Editing a minibinder against a UspA domain-containing protein

The target is a UspA domain-containing protein from Alicyclobacillus.

Target sequence: MERIVVAVDGSETRKLVSMVNTLMDRFEEAELIAIYVSPAETLRFGNVPEHYEQALVERLREHVTHTLWHRLGNRVQFYNERGHPVHTICRAAVKLGANLIVIGSHTQGAVDRMLLGSTSQGVVHRSEIPVLVVKES

Starting binder sequence: MEYENIIIRKKRFPSVEAAEKERERLQKEFNEFIKGEWELVNIVGVEELEDGVQVYLVYRELTEEERKKQ

Here is the predicted structure of the unmutated complex.
């Protein structure tokens, strides 16, 4: 195990963070890459100014590296790309040489118990790399 | 009823039956890879190919009680 990718969007649970920490302790030589995919619809005529998007990305970078996984030090990197979440996560994971993709089931607001979000479902469907889905029940 | 952590691997085999014959090897190989104790619970054919089948290998993490029995 050399490289683990985790998909992030700023709503990471303690279970997700804990599972990643367990893997990183188990694989002491591994690197963690946290991937955030910026929404594609903001490219040309987005209602969100580009400086807002850049600020959001920077806040998430700081959150990942200084809050969620600060204990990993140099073993954690943050990767951002604009695009479709499923395609971008899967393509970036291959490009970055990931051995495992970690993604949360995403049950925000407890609206749908036990269901996969569209991103995690799509990543499971498309990935050639093993996908760990972390459940938050 | 509680939902466990799962890992899904996508692989190609000549048939679902061929993948089933490899169940113990696939489980052992994956547990060596992940350095963990995961059970291969399902081998699901998801797409027929001209020369085989695409399958999902579905793994679940063993509980501490289950690990103690092994």
């Amino acid at each position: 195990m050399e490289r683990i990718v985790v998909a992030v969007d700023g709503s990471e649970t303690r279970k997700l963070v804990s599972m990643v920490n367990t893997l990183m302790d188990r694989f002491e030589e591994a690197e963690l890459i946290a991937i955030y995919v910026s929404p594609a619809e903001t490219l040309r005529f987005g209602n969100v100014p580009e400086h807002y998007e850049q600020a959001l990305v920077e806040r998430l970078r700081e959150h990942v590296t200084h809050t969620l996984w600060h204990r990993l030090g140099n073993r954690v990197q943050f990767y951002n790309e604009r695009g479709h979440p499923v395609h971008t996560i899967c393509r970036a994971a291959v490009k970055l040489g990931a051995n495992l993709i970690v993604i949360g089931s995403h049950t925000q607001g407890a609206v749908d118990r036990m269901l996969l979000g569209s991103t995690s479902q799509g990543v499971v469907h498309r990935s050639e790399i093993p996908v760990l889905v972390v459940k938050e029940s | 009823m509680e939902y466990e952590n799962i890992i899904i691997r996508k692989k190609r085999f000549p048939s679902v039956e061929a993948a089933e014959k490899e169940r113990e090897r696939l489980q052992k190989e994956f547990n060596e890879f992940i350095k963990g104790e995961w059970e291969l619970v399902n081998i699901v054919g998801v797409e027929e190919l001209e020369d085989g089948v695409q399958v999902y290998l579905v793994y679940r993490e063993l509980t501490e009680e289950e690990r103690k029995k092994q």

Every structure and binding effect described here is computed, and none has been measured.

For this binder, Tyr56→Leu is predicted to be binding-neutral. Tyr56, on the binder's third strand, only grazes the target's Val124 and His125. Leucine makes no lasting contact, and the binder's Ile7 also loses its packing against the target's Val131. The ring seems to contribute little here. The starting design remains the template, the best design so far, on which each new variant is built.

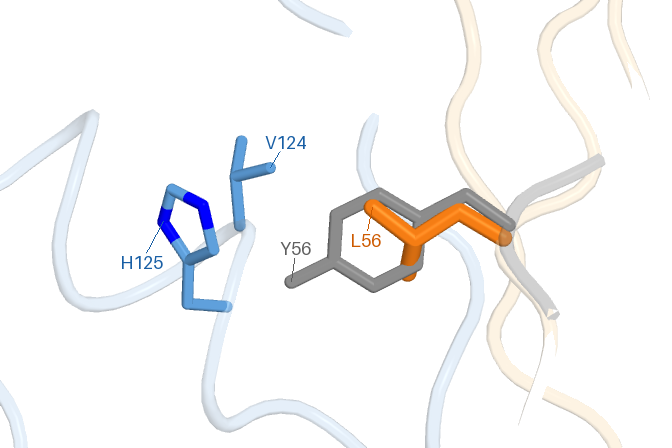
Tyr56→Leu beside the target's Val124 and His125, with the old side chain in gray, the new one in orange and target residues in blue. Here and below, any dashes link polar atoms that lie close in one sampled model; the text follows the consensus of the predictions, so the two can differ.

As a result of Glu4→Pro/Ile8→Leu, predicted affinity decreases sharply, and the binder has no reliable docked position. Both residues lie in its first strand. In the template, Glu4 brushes the target's Lys135, while Ile8 packs against the target's Val124 and pairs backbone to backbone with Val131. Proline lacks a backbone NH, and leucine favors strands less than the β-branched isoleucine does, so either could upset the pairing. Neither edit is kept.

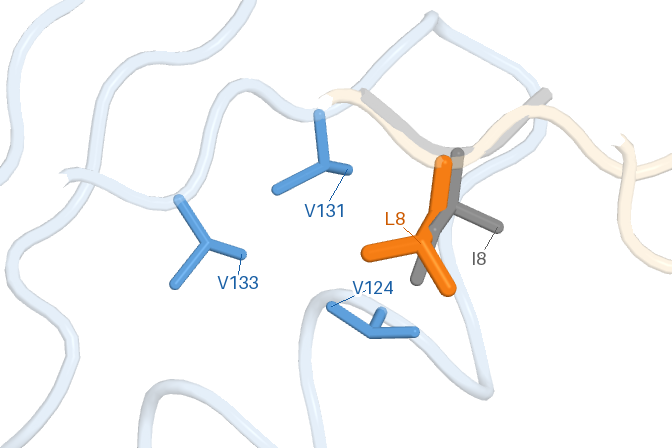
Ile8→Leu with the target's Val124, Val131 and Val133.

Following Asn5→Glu/Ile6→Trp, the target is expected to be bound less well than by the template. At position 5, a hydrogen bond to the backbone of the target's Lys135 gives way to packing against Met19 and Val134. Trp6 retains isoleucine's packing and backbone bond with the target's Val133 and reaches Val111 and Leu116 too. Elsewhere, the binder's Glu61 gains a salt bridge to the target's Arg26, but Ile7 loses the target's Val131 and Trp38 loses its Leu132. A charge against greasy residues, or a bulky ring shifting the strand, may outweigh the new contacts. The template stays.

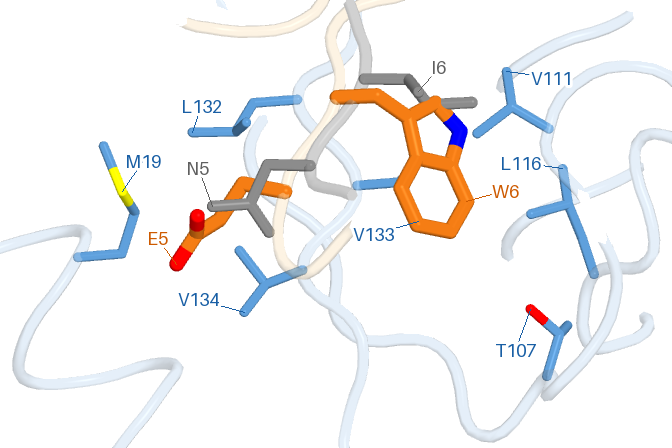
Asn5→Glu/Ile6→Trp among the target's Met19, Val111, Leu116, Val133 and Val134.

The computed effect of Asn5→Asp/Phe33→Arg on binding is strongly detrimental, leaving no trustworthy model of the complex. In the template, Asn5 bonds to the backbone of the target's Lys135, and Phe33, on the binder's first helix, rests against the target's Met1 and Asn99. Aspartate cannot donate a hydrogen bond as the amide does, and arginine replaces an aromatic surface with a flexible, charged chain. Either could be responsible, and both are dropped.

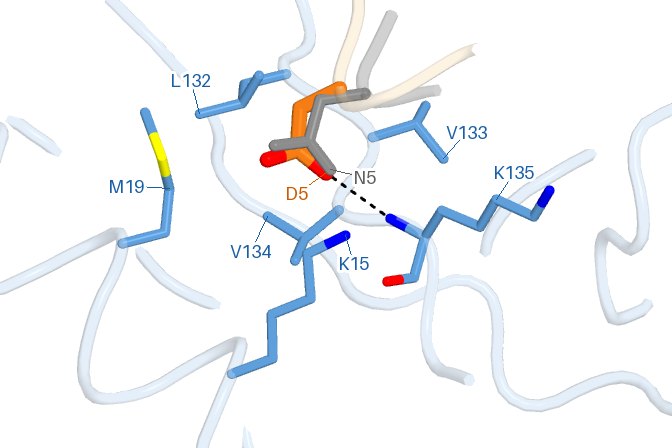
Asn5→Asp near the target's Lys15, Met19, Val134 and Lys135.

Once Lys35→Arg/Asn42→Glu is introduced, the modelled interaction with the target strengthens. Arg35, in a binder loop, does what lysine did: its backbone bonds to the target's Arg26, and it packs against Arg26 and Phe27. Position 42, on the second strand, has no stable contact before or after. The binder's Phe33 picks up the target's Pro130, while Trp38 loses its packing on the target's Leu132. Arginine's flat guanidinium group may suit the neighboring aromatic ring, but the contacts do not clearly explain the gain or assign it to one edit. This variant becomes the template.

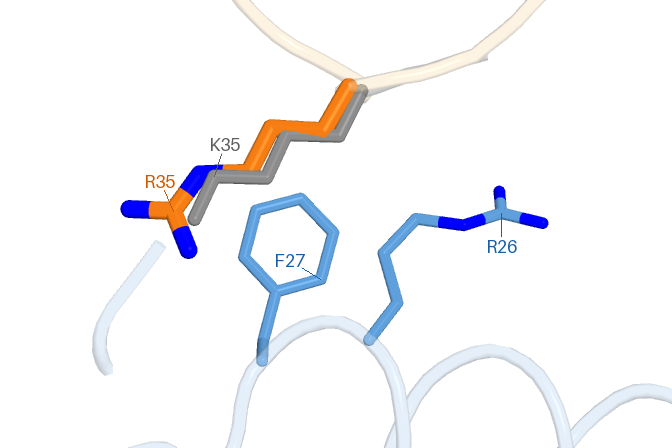
Lys35→Arg against the target's Arg26 and Phe27.

Computed for Ile7→Tyr: much weaker binding to the target, with no dependable pose. Ile7 sits in the middle of the binder's first strand and packs against the target's Val131 and Leu132. A compact hydrocarbon suits that surface. Tyrosine's long, rigid ring and polar hydroxyl probably cannot fit without prying the paired strands apart. Isoleucine stays.

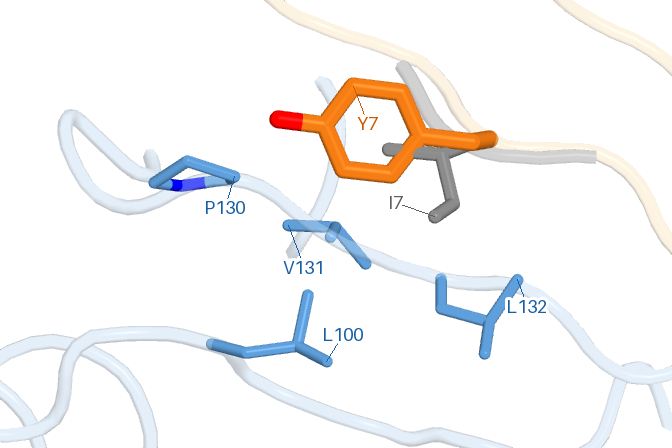
Ile7→Tyr with the target's Leu100, Pro130, Val131 and Leu132.

For this binder, Lys10→Arg/Trp38→Tyr is predicted to hinder binding. Lys10, further along the first strand, donates a hydrogen bond to the backbone of the target's His125 and forms a salt bridge with Glu128. Arginine keeps the hydrogen bond but loses the bridge, despite carrying the same charge. On the second strand, Trp38 lightly touches the target's Met19 and Leu132, and tyrosine is just as loosely placed near Met19 and Arg26. The missing bridge is a plausible cause, though the smaller ring may matter too. The template is unchanged.

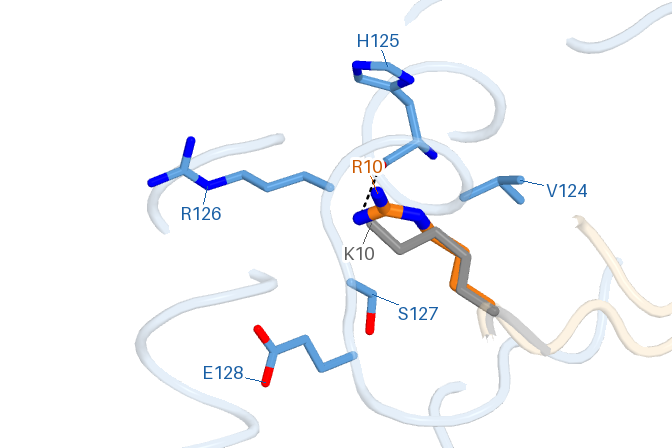
Lys10→Arg near the target's His125 and Glu128.

As a result of Glu2→Ile/Glu4→Gln, predicted affinity holds. In the template, Glu2, in the binder's opening loop, forms a salt bridge with the target's Lys135. Glu4 forms one with the target's Lys15 and pairs with the backbone of Lys135. After the edits, Ile2 has no persistent contact and Gln4 merely skims Lys135. Salt bridges at a chain end are often exposed to water and worth little, which may be why these are dispensable. With nothing gained, the edits are left behind.

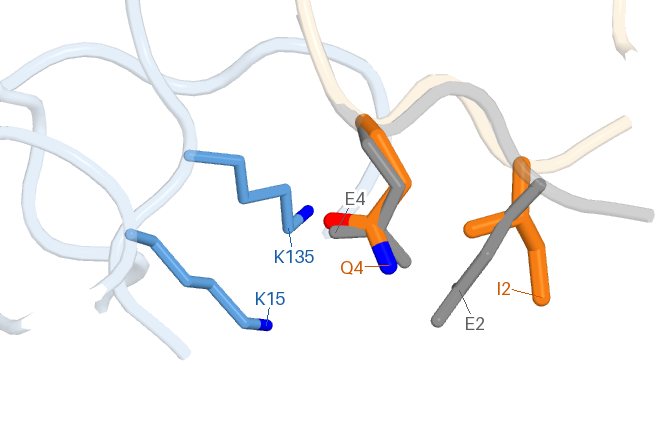
Glu2→Ile/Glu4→Gln beside the target's Lys15 and Lys135.

Following Lys10→Gln, the target is expected to be bound worse than by the template. Glutamine bonds to the backbone of the target's Val124 as well as His125, but has no charge to offer Glu128. These residues lie around the end of a target helix, where exposed carbonyls tend to welcome a positive group. Since this edit comes alone, it suggests that extra neutral hydrogen bonding cannot replace lysine's salt bridge. Lys10 is retained.

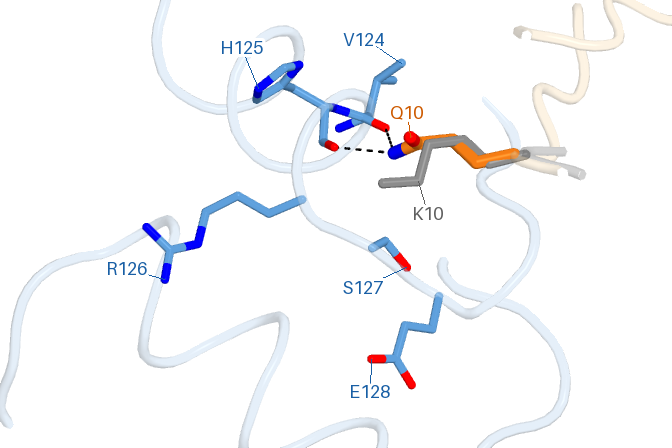
Lys10→Gln with the target's Val124, His125 and Glu128.

The modelled effect of Ile8→Tyr/Ile34→Tyr on binding is detrimental. Tyr8 preserves the contacts with the target's Val124 and Val131 and adds packing on Val133. On the binder's helix, Ile34 only brushes the target, whereas Tyr34 packs against the target's Met1, Leu100 and Pro130 and bonds to the backbone of Asn99. The binder's Lys10 and Tyr56 also gain hydrogen bonds to the target's backbone, though Phe33 loses the target's Pro130. This richer interface does not explain the decline. Perhaps the large rings strain the fit, or position 8 prefers a β-branched residue. Neither tyrosine is adopted.

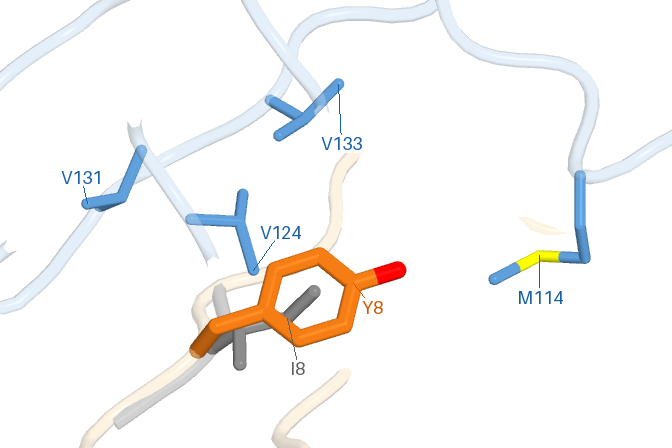
Ile8→Tyr among the target's Met114, Val124, Val131 and Val133.

Once Met1→Glu is introduced, the predicted interaction strengthens. Neither side chain at the binder's first position stays in touch with the target, so the contacts give no explanation. A charged residue may suit an exposed terminus better, or feel a distant pull from the target's lysines, but both ideas are conjecture. Glu1 joins Arg35 and Glu42 in the template.

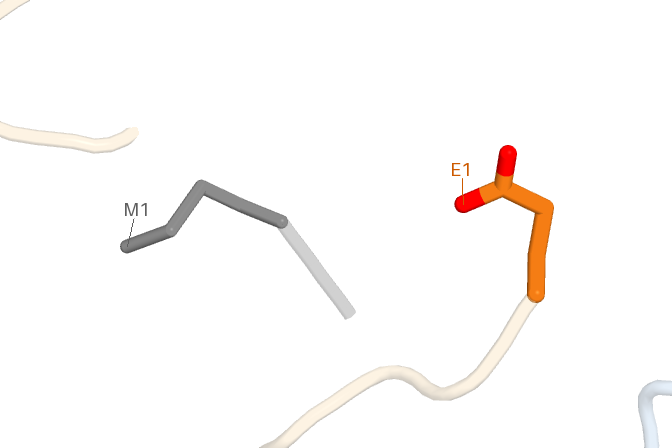
Met1→Glu, with the old binder laid onto the new pose and no target residue near enough to draw.

Computed for Glu4→Gln/Arg35→Lys: weaker binding to the target. Gln4 keeps the backbone pairing with the target's Lys135 but gives up the salt bridge to Lys15. In the current template, Arg35 also bonds through its side chain to the backbone of the target's Arg26. Lysine loses that bond, while retaining its own backbone bond and the packing on Arg26 and Phe27. Gln4 was tolerated earlier in another pair, which hints at position 35 without isolating it. The template stands.

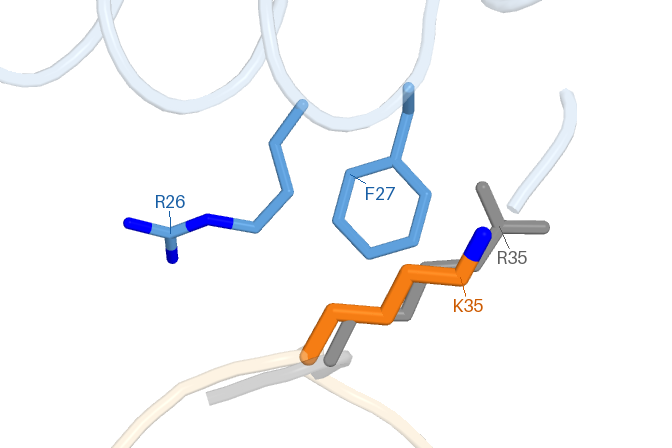
Arg35→Lys beside the target's Arg26 and Phe27.

For this binder, which now carries Glu1, Lys10→Gln is predicted to hinder binding severely. Glutamine bonds to the backbone of the target's Val124, His125 and Ser127, and the binder's Tyr56 gains a hydrogen bond to the target's His125. Yet the salt bridge to the target's Glu128 is gone again. A loss on both templates supports the inference that this site needs lysine's charge, and the edit is discarded.

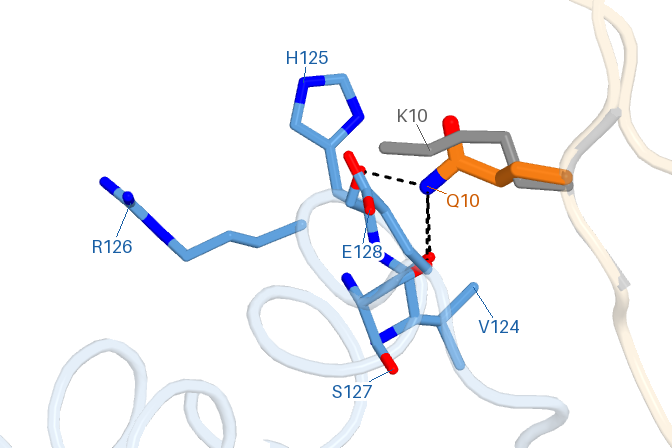
Lys10→Gln with the target's Val124, His125, Ser127 and Glu128.

As a result of Gln27→Thr/Arg35→Lys, computed affinity stays about level. Position 27, on the binder's helix, makes no regular target contact in either form. Lys35 still packs against the target's Arg26 and Phe27 but loses the hydrogen bonding to Arg26. Those bonds therefore look inessential, unless threonine compensates in some unseen way, and arginine's advantage over lysine remains uncertain. The template keeps Gln27 and Arg35.

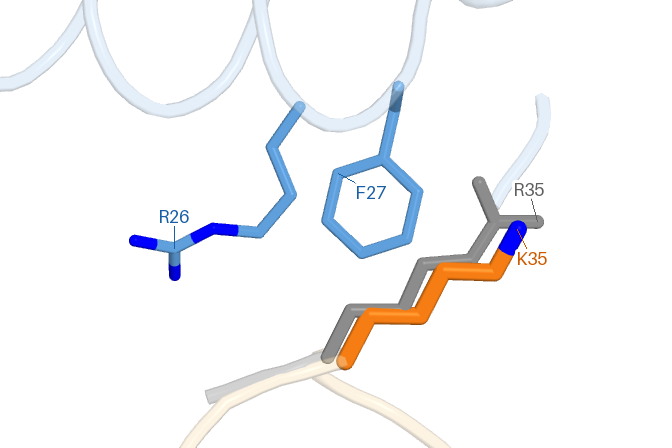
Arg35→Lys next to the target's Arg26 and Phe27.

Following Asn5→Ser/Lys10→Gln, the target is expected to be bound far worse than by the template. Asn5 packs on the target's Val134 in this template, while the shorter serine only grazes that residue and its neighbors. Gln10 again trades the bridge to the target's Glu128 for more bonding to the backbone nearby. That edit caused a large predicted loss by itself, so little can be concluded about serine. Both are set aside.

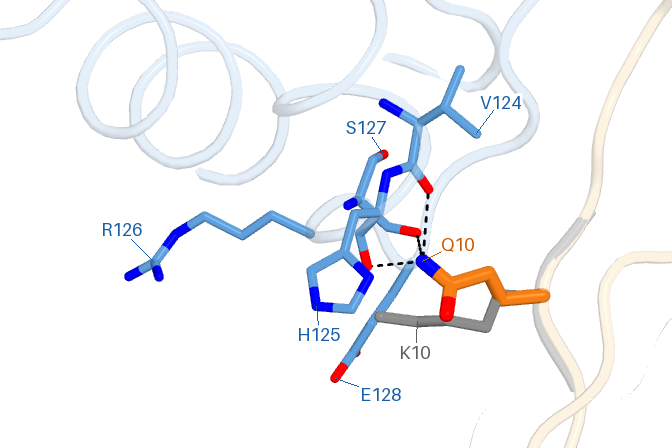
Lys10→Gln near the target's Val124, His125, Ser127 and Glu128.

The predicted effect of Arg35→Glu on binding is unfavorable. Glutamate still lies against the target's Phe27 but loses both packing and hydrogen bonding with Arg26. An acid might seem a natural partner for that arginine, yet no salt bridge forms. The site appears to prefer a long, positive side chain that can lie along Arg26 and the aromatic ring. Arg35 stays.

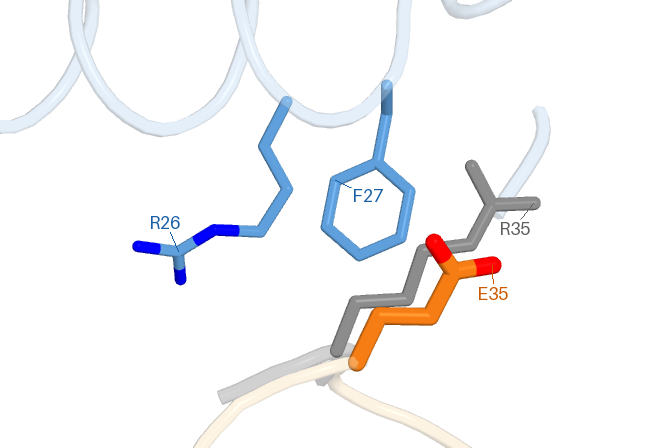
Arg35→Glu with the target's Arg26 and Phe27.

Once Arg35→Met/Glu42→Gln is introduced, the modelled interaction weakens greatly. Methionine preserves the packing on the target's Arg26 and Phe27, without the hydrogen bonds. Gln42 comes into faint contact with the target's Asp112, and the binder's Tyr56 gains a bond to the target's His125. Lysine lost the same bonds at position 35 in a variant that held level, so the missing positive charge is a likelier cause, although Gln42 may share the blame. Neither edit is carried forward.

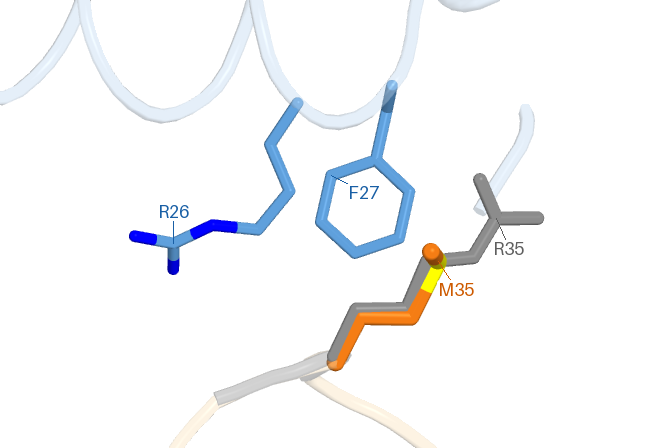
Arg35→Met against the target's Arg26 and Phe27.

Computed for Asn5→Ile/Glu42→Lys: tighter binding to the target. Where Asn5 packed only on the target's Val134, isoleucine also engages Lys15, Met19 and Leu132. A hydrophobic, strand-favoring residue seems well matched to this largely nonpolar patch. Lys42 lightly touches the target's Asp112 and Arg113, where glutamate had no settled contact. The new packing is the more visible explanation, but the edits are not tested separately. Both are kept.

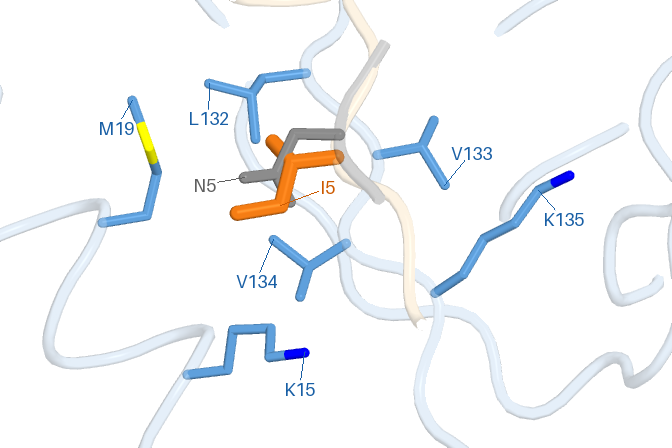
Asn5→Ile among the target's Lys15, Met19, Leu132 and Val134.

This variant is the best design overall. It differs from the start by Met1→Glu/Asn5→Ile/Lys35→Arg/Asn42→Lys and is predicted to bind far better, with a confidently modelled interface.

Final binder sequence: EEYEIIIIRKKRFPSVEAAEKERERLQKEFNEFIRGEWELVKIVGVEELEDGVQVYLVYRELTEEERKKQ

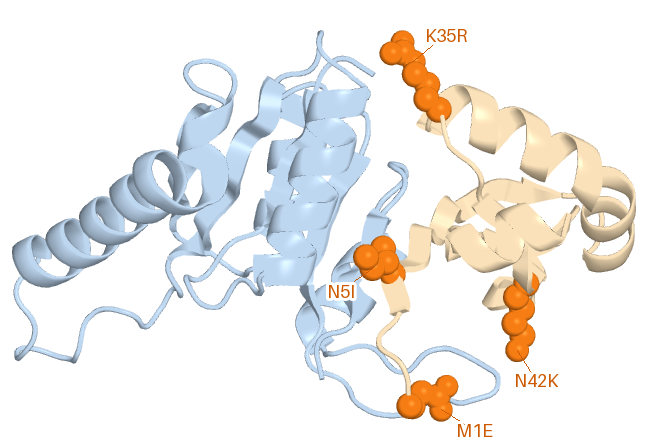
The final complex, with the target in pale blue, the binder in pale orange and side chains that differ from the start as orange spheres.

The predictions favor a binder whose first strand pairs with the target's last, with the backbones of binder residues 4, 6 and 8 bonded to the target's Lys135, Val133 and Val131. Compact hydrophobic side chains suit this strand: isoleucine at positions 5 through 8 covers the target's Met19, Met114, Val124, Leu132 and Val134. Position 10 favors lysine, which reaches both the target's His125 backbone and Glu128. Beyond the strand, the favored design sets Phe33 against the target's Met1, Asn99 and Pro130, and a long, positive residue at 35, arginine or possibly lysine, along the target's Arg26 and Phe27.

The predictions argue against tyrosine at 7, glutamine at 10 and glutamate at 35. With less certainty, since these edits came in pairs, they also disfavor proline in the pairing strand, bulky rings at 6 or 8, acids at 5 and a charge at 33. The salt bridges near the binder's N-terminus and the ring at 56 appear more negotiable, and added contacts alone do not reliably improve predicted binding.